Interviewer: The target is a BrnT family toxin: MIKLIIKRIIWLEEFIEKIYLKHNVKQKEVYEILFGNTLYRFVEKGHRKNENIFVGLGKTPNERYLIVFFVYKKDGSVLVISARDMTKKEKKHYDNEK

The starting antibody Fv is: VH: EVQLVESGGGLVQPGGSLRLSCAASGFNVDDYSMHWVRQAPGKGLEWVASIQVRWGETSYADSVKGRFTISADTSKNTAYLQMNSLRAEDTAVYYCARLWFDYKKDDDPSFSLAYWGQGTLVTVSS VL: DIQMTQSPSSLSASVGDRVTITCRASQSFSSSVAWYQQKPGKAPKLLIYSNDKLQSGVPSRFSGSRSGTDFTLTISSLQPEDFATYYCQQAYDYTPTWTFGQGTKVEIK

Where do they meet?

Designer: The VH loops cover the toxin's strands around Arg41 to Lys45 and Phe69, and reach helical residues from Glu14 to His23. VL CDR3 meets toxin Arg84, Thr87, Lys89 and Glu90. Every structure and binding effect here is computed, not measured. Numbering is sequential along each chain, and residues without a VH or VL label belong to the target.

Interviewer: What does VH K105P do?

Designer: This CDR3 lysine lies against Glu14 and Phe15. Proline is predicted to be tolerated, without gain. It keeps both contacts, suggesting that they don't need a positive charge. The parent, our best design so far, changes only when a candidate scores above it.

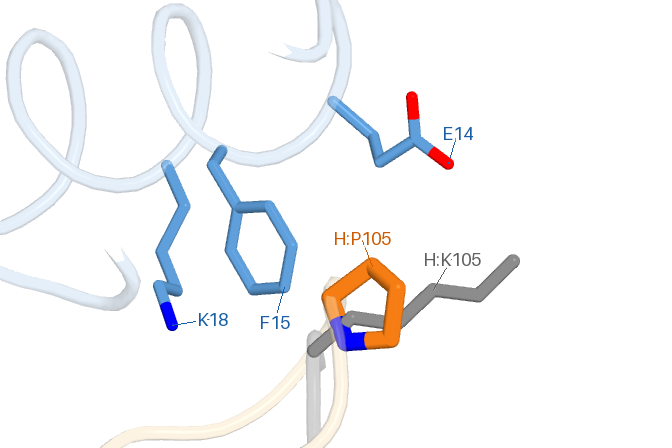
VH K105P beside Glu14, Phe15 and Lys18, with the old side chain gray, the new one orange and target residues blue. In every panel, a dashed line is a polar contact in that particular model; a bond that most other predictions lack is treated as absent in the text.

Interviewer: And VL K53N?

Designer: That CDR2 lysine has no steady contact with the toxin. Predicted affinity is about the same. Asparagine finds no partner either, which probably explains the indifference.

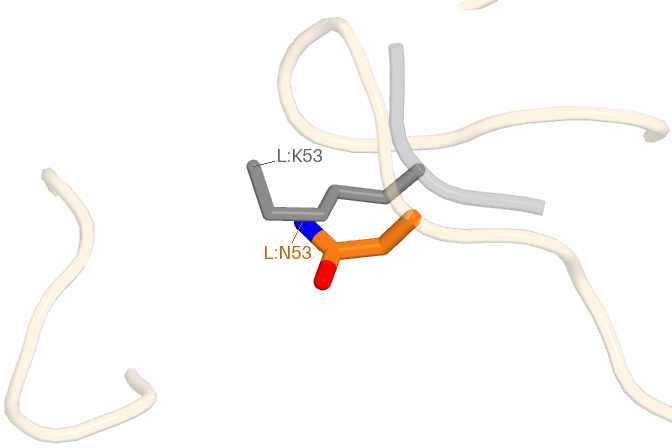
VL K53N, with no target residue near enough to draw.

Interviewer: What about VH R54Y + VL Y92D + VL D93R?

Designer: VH Arg54 rests on Phe42. VL Tyr92 hydrogen-bonds to Arg84 and touches Thr87, while VL Asp93 hydrogen-bonds to Thr87 near the like-charged Glu90. The candidate scores far below the parent and is dropped. It cannot be placed reliably on the toxin, so its contacts are unknown and no single edit can be blamed.

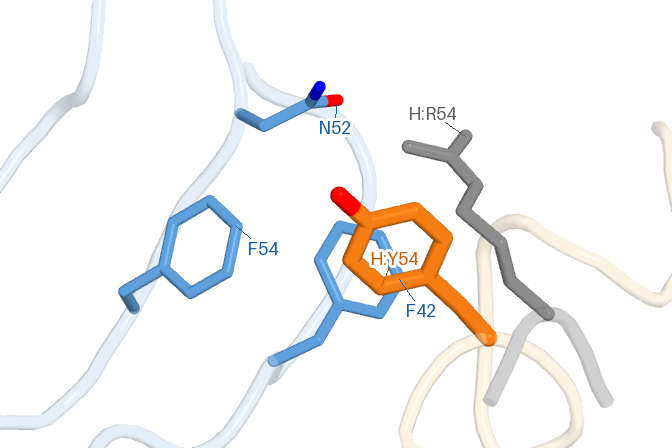
VH R54Y overlaid on the parent's pose, near target Phe42, Asn52 and Phe54.

Interviewer: How does VH D31Y fare?

Designer: This CDR1 aspartate touches Lys45, and their backbones share a hydrogen bond. The calculation is indifferent, so the parent stays. Tyrosine keeps both interactions, although VH Arg54 loses Phe42. A bond between backbones plausibly leaves the side chain free to vary.

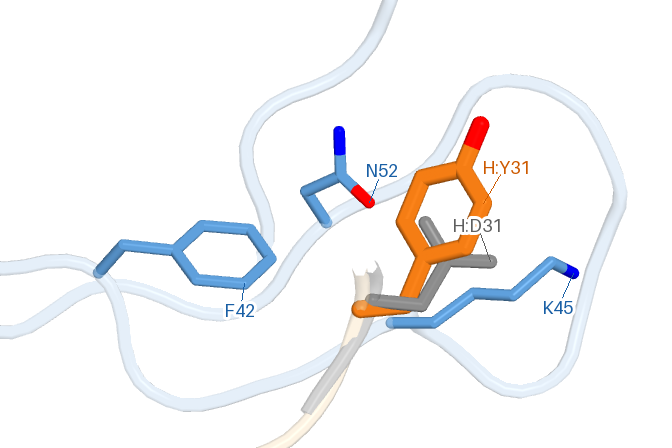
VH D31Y near target Phe42, Lys45 and Asn52.

Interviewer: And VH L99S + VH K105R + VH P109F?

Designer: VH Leu99 grazes Glu44, VH Lys105 meets Glu14 and Phe15, and VH Pro109 sits against Phe69 and Ser82. Together the edits are predicted to weaken binding and are discarded. The serine still grazes Glu44, the arginine has no steady partner, and the phenylalanine trades Ser82 for Val55. Despite new contacts elsewhere, VH Phe101 loses Val43 and its backbone hydrogen bond to Glu44. The loop may be seated less well, though the responsible edit isn't isolated.

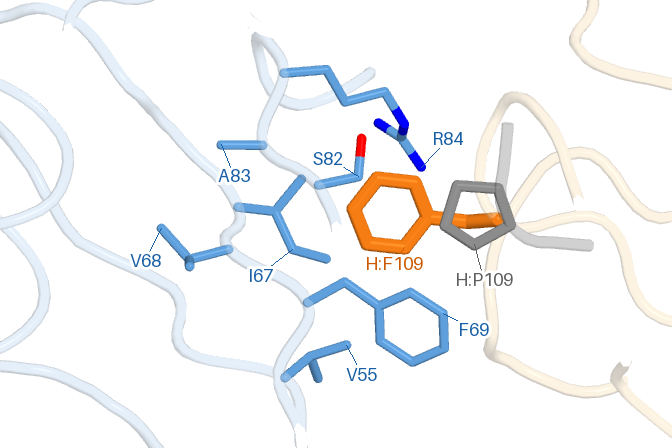
VH P109F among target residues including Val55, Phe69 and Ser82.

Interviewer: What happens with VH W55N?

Designer: The CDR2 tryptophan covers Ile2, Phe42 and Phe54. Predicted affinity is higher with asparagine, and this becomes the parent. VH Asn55 touches Arg41 and Phe42 and hydrogen-bonds to the Phe42 backbone. VH Gln52 gains a hydrogen bond to the Val43 backbone, and VH Glu57 gains one to His93. A small polar residue probably lets the loop satisfy the strand's exposed backbone groups, outweighing the lost hydrophobic contact.

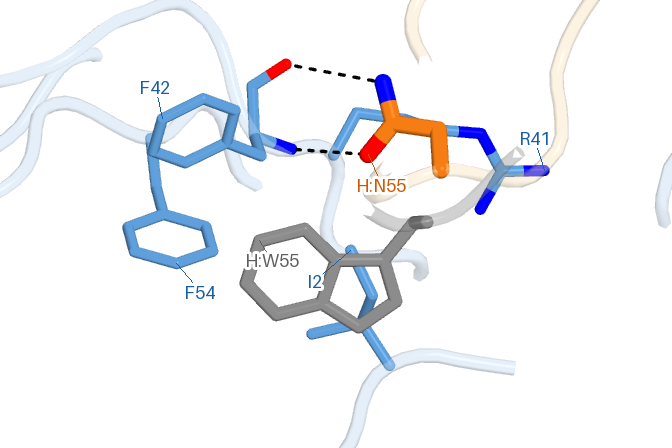
VH W55N beside target Ile2, Arg41, Phe42 and Phe54.

Interviewer: How about VL T97I?

Designer: This CDR3 threonine touches Lys89 and hydrogen-bonds to it. The candidate scores level with the parent and isn't kept. Isoleucine has no hydroxyl, but a backbone hydrogen bond to Lys89 may suffice.

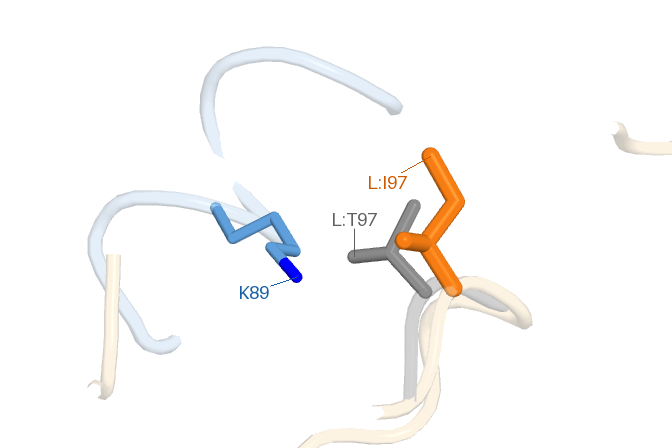
VL T97I beside target Lys89.

Interviewer: And VL Y92Q?

Designer: The tyrosine lies against Arg84 and Thr87, with side-chain and backbone hydrogen bonds to Arg84. Glutamine is predicted to be tolerated, leaving the parent in place. Only the backbone bond survives, while VH Tyr103 picks up Val71. The ring seems dispensable here.

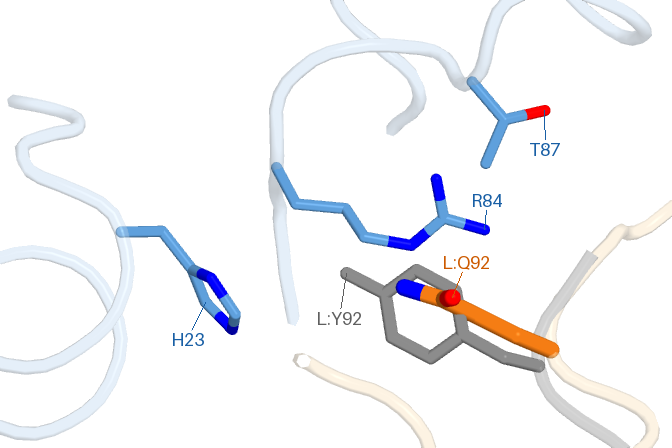
VL Y92Q near target His23, Arg84 and Thr87.

Interviewer: What comes of VH D31T + VH N55K + VL Y94D?

Designer: VH Asp31 and VH Asn55 bond to the backbones of Lys45 and Phe42, respectively. VL Tyr94 nestles among Arg41, Val55, Ile67 and Glu90, with a backbone hydrogen bond to Glu90. The combination is predicted to be severely damaging and is rejected. No dependable binding geometry emerges. Lysine near Arg41 could be repelled, as could aspartate near Glu90, and an aromatic contact surface is removed, but these possibilities can't be separated.

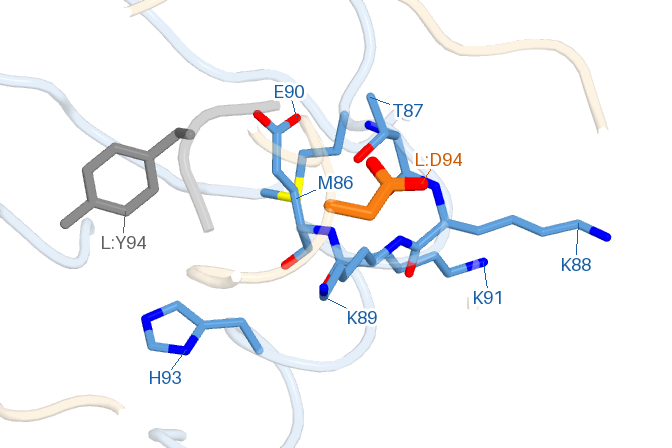
VL Y94D overlaid on the parent's pose, near target residues including Thr87, Lys89, Glu90 and His93.

Interviewer: What about VH N55D?

Designer: The asparagine touches Arg41 and Phe42 and bonds to the latter's backbone. Predicted affinity hardly moves, so asparagine stays. Aspartate touches Ile2 and Phe42 and retains a hydrogen bond to that backbone, supporting the idea that a short polar side chain suits this spot.

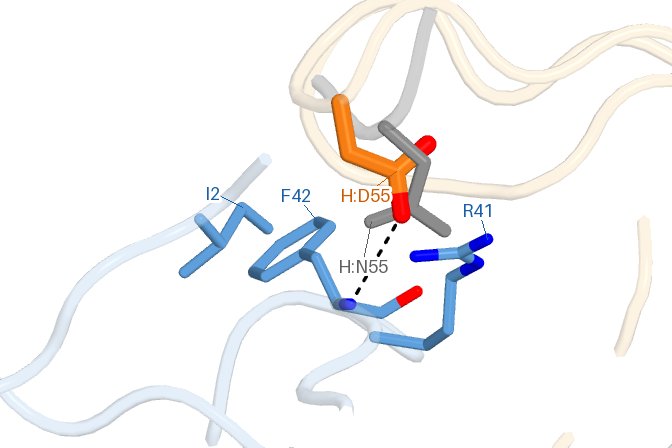
VH N55D beside target Ile2, Arg41 and Phe42.

Interviewer: And VH L99I?

Designer: Leucine only brushes Glu44. The edit is neutral in the calculation and isn't adopted. Isoleucine brushes it too, so there is probably little for this similar side chain to alter.

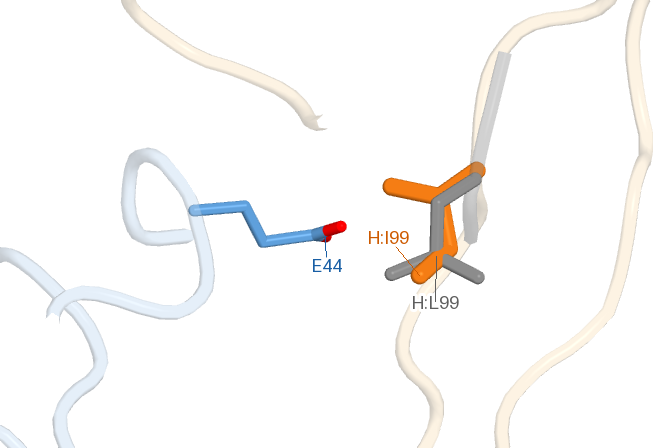
VH L99I near target Glu44.

Interviewer: How does VH Y32T + VH Q52R + VL T97I compare?

Designer: VH Tyr32 lies against Glu44 and Lys45, VH Gln52 touches Phe42 and bonds to the Val43 backbone, and VL Thr97 bonds to Lys89. The candidate roughly ties with the parent, which stays. Both new VH residues make only glancing contact, VL Ile97 has a backbone bond to Lys89, and VH Phe101 loses its bond to Glu44. The contacts don't explain why these losses cost so little.

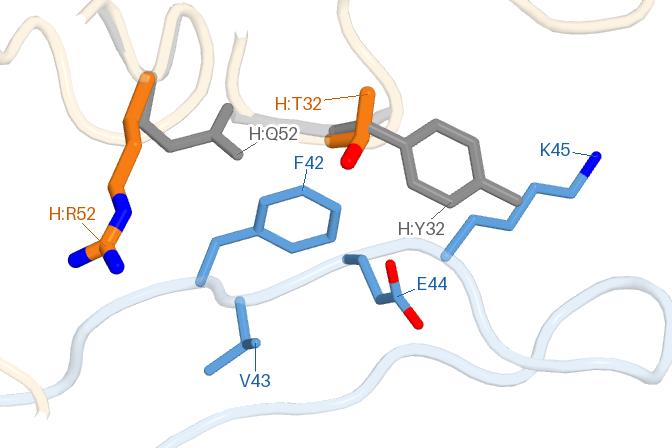
VH Y32T + VH Q52R along target Phe42, Val43, Glu44 and Lys45.

Interviewer: What does VH D108Y do?

Designer: This CDR3 aspartate forms a salt bridge with Lys22 and a hydrogen bond with His23. Tyrosine is disfavored by the calculation and set aside. It leans on His23 but makes neither polar interaction, and VL Asp1 loses a salt bridge to Lys89. That bridge also disappears in neutral candidates, so the missing carboxylate beside Lys22 and His23 is the likelier cause.

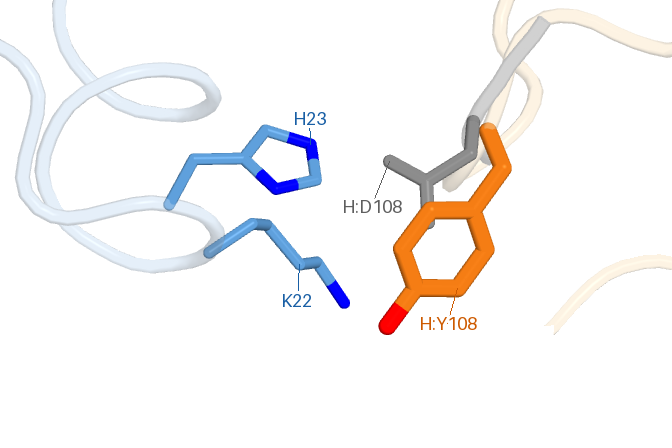
VH D108Y beside target Lys22 and His23.

Interviewer: And VH W100K + VH K104D + VH K105P?

Designer: In CDR3, VH Trp100 skims Glu44, VH Lys104 skims Lys18, and VH Lys105 contacts Glu14 and Phe15. This candidate is predicted to strengthen binding and becomes the parent. VH Lys100 still skims Glu44, VH Asp104 gains a backbone hydrogen bond to Lys18, and VH Pro105 keeps the old contacts. VH Tyr103 shifts from His47 and Ile53 to Phe15. Both new charges complement their target neighbours, and proline may steady the loop. Proline alone was neutral earlier, so the gain probably needs at least one of the other edits.

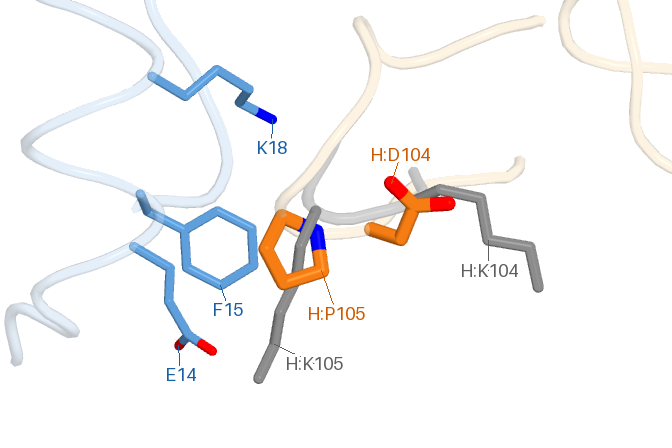
VH K104D + VH K105P beside target Glu14, Phe15 and Lys18.

Interviewer: What about VH Y103N?

Designer: The tyrosine now touches Phe15 and Ile81. Predicted affinity is essentially unchanged, and the parent stands. Asparagine keeps Ile81 and hydrogen-bonds to Lys18, while VH Asp104 loses its bond to that lysine. The gain and losses may cancel.

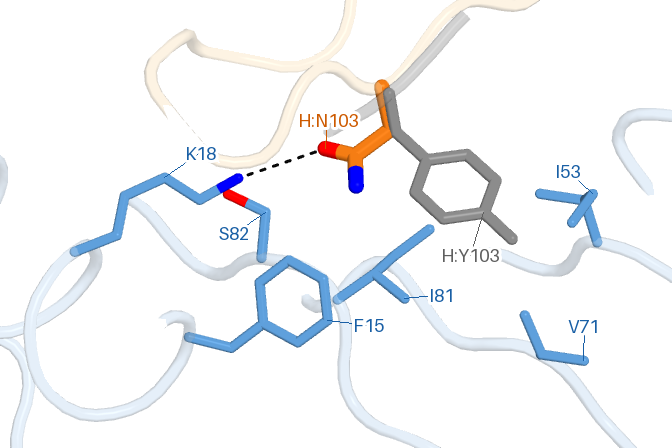
VH Y103N among target residues including Phe15, Lys18 and Ile81.

Interviewer: And VH Q52N + VH E57D + VH D104S?

Designer: VH Gln52 touches Phe42 and bonds to the Val43 backbone, VH Glu57 pairs with Arg41 and bonds to His93, and VH Asp104 has its backbone bond to Lys18. The set is predicted to be tolerated, with no advantage to carry forward. VH Asn52 bonds to the Phe42 backbone instead, VH Asp57 keeps the salt bridge but loses His93, and VH Ser104 preserves the bond to Lys18. Similar polar interactions apparently serve as well.

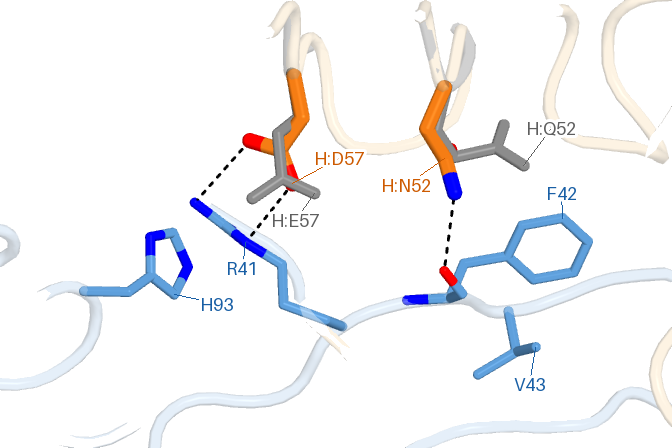
VH Q52N + VH E57D near target Arg41, Phe42, Val43 and His93.

Interviewer: Which design comes out best overall?

Designer: The one carrying VH W55N + VH W100K + VH K104D + VH K105P. Its predicted affinity is far higher than the starting design's, and its interface is modelled with confidence. Its sequence is: VH: EVQLVESGGGLVQPGGSLRLSCAASGFNVDDYSMHWVRQAPGKGLEWVASIQVRNGETSYADSVKGRFTISADTSKNTAYLQMNSLRAEDTAVYYCARLKFDYDPDDDPSFSLAYWGQGTLVTVSS VL: DIQMTQSPSSLSASVGDRVTITCRASQSFSSSVAWYQQKPGKAPKLLIYSNDKLQSGVPSRFSGSRSGTDFTLTISSLQPEDFATYYCQQAYDYTPTWTFGQGTKVEIK

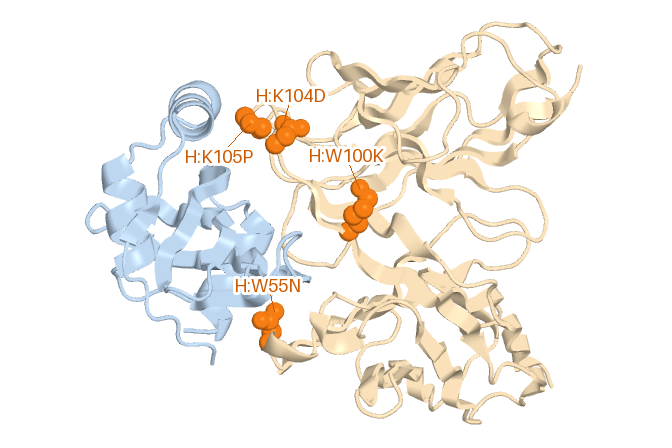
The whole final complex, with the target pale blue, the binder pale orange and side chains that differ from the start as orange spheres.

Interviewer: So what does this target want from a binder?

Designer: The predictions favor a short polar residue at VH 55, asparagine or aspartate, that bonds to the Phe42 backbone, and an aspartate at VH 108 facing Lys22 and His23. They also favor VH Lys100, VH Asp104 and VH Pro105 as a group, although the negative charge at VH 104 appears optional.

In the modelled interface, VH Phe101, VH Pro109 and VH Phe111 cover Phe69, VL Tyr94 covers Val55 and Ile67, and an acid at VH 57 pairs with Arg41. Keeping that chemistry looks prudent, though none of these positions is edited alone. There is more freedom at VH 31, VL 92 and VL 97, where tolerated replacements keep a backbone hydrogen bond.

The predictions argue against tryptophan at VH 55 and tyrosine at VH 108. Phenylalanine at VH 109 and aspartate at VL 92 or VL 94 also deserve caution, though the evidence against them comes only from combined edits.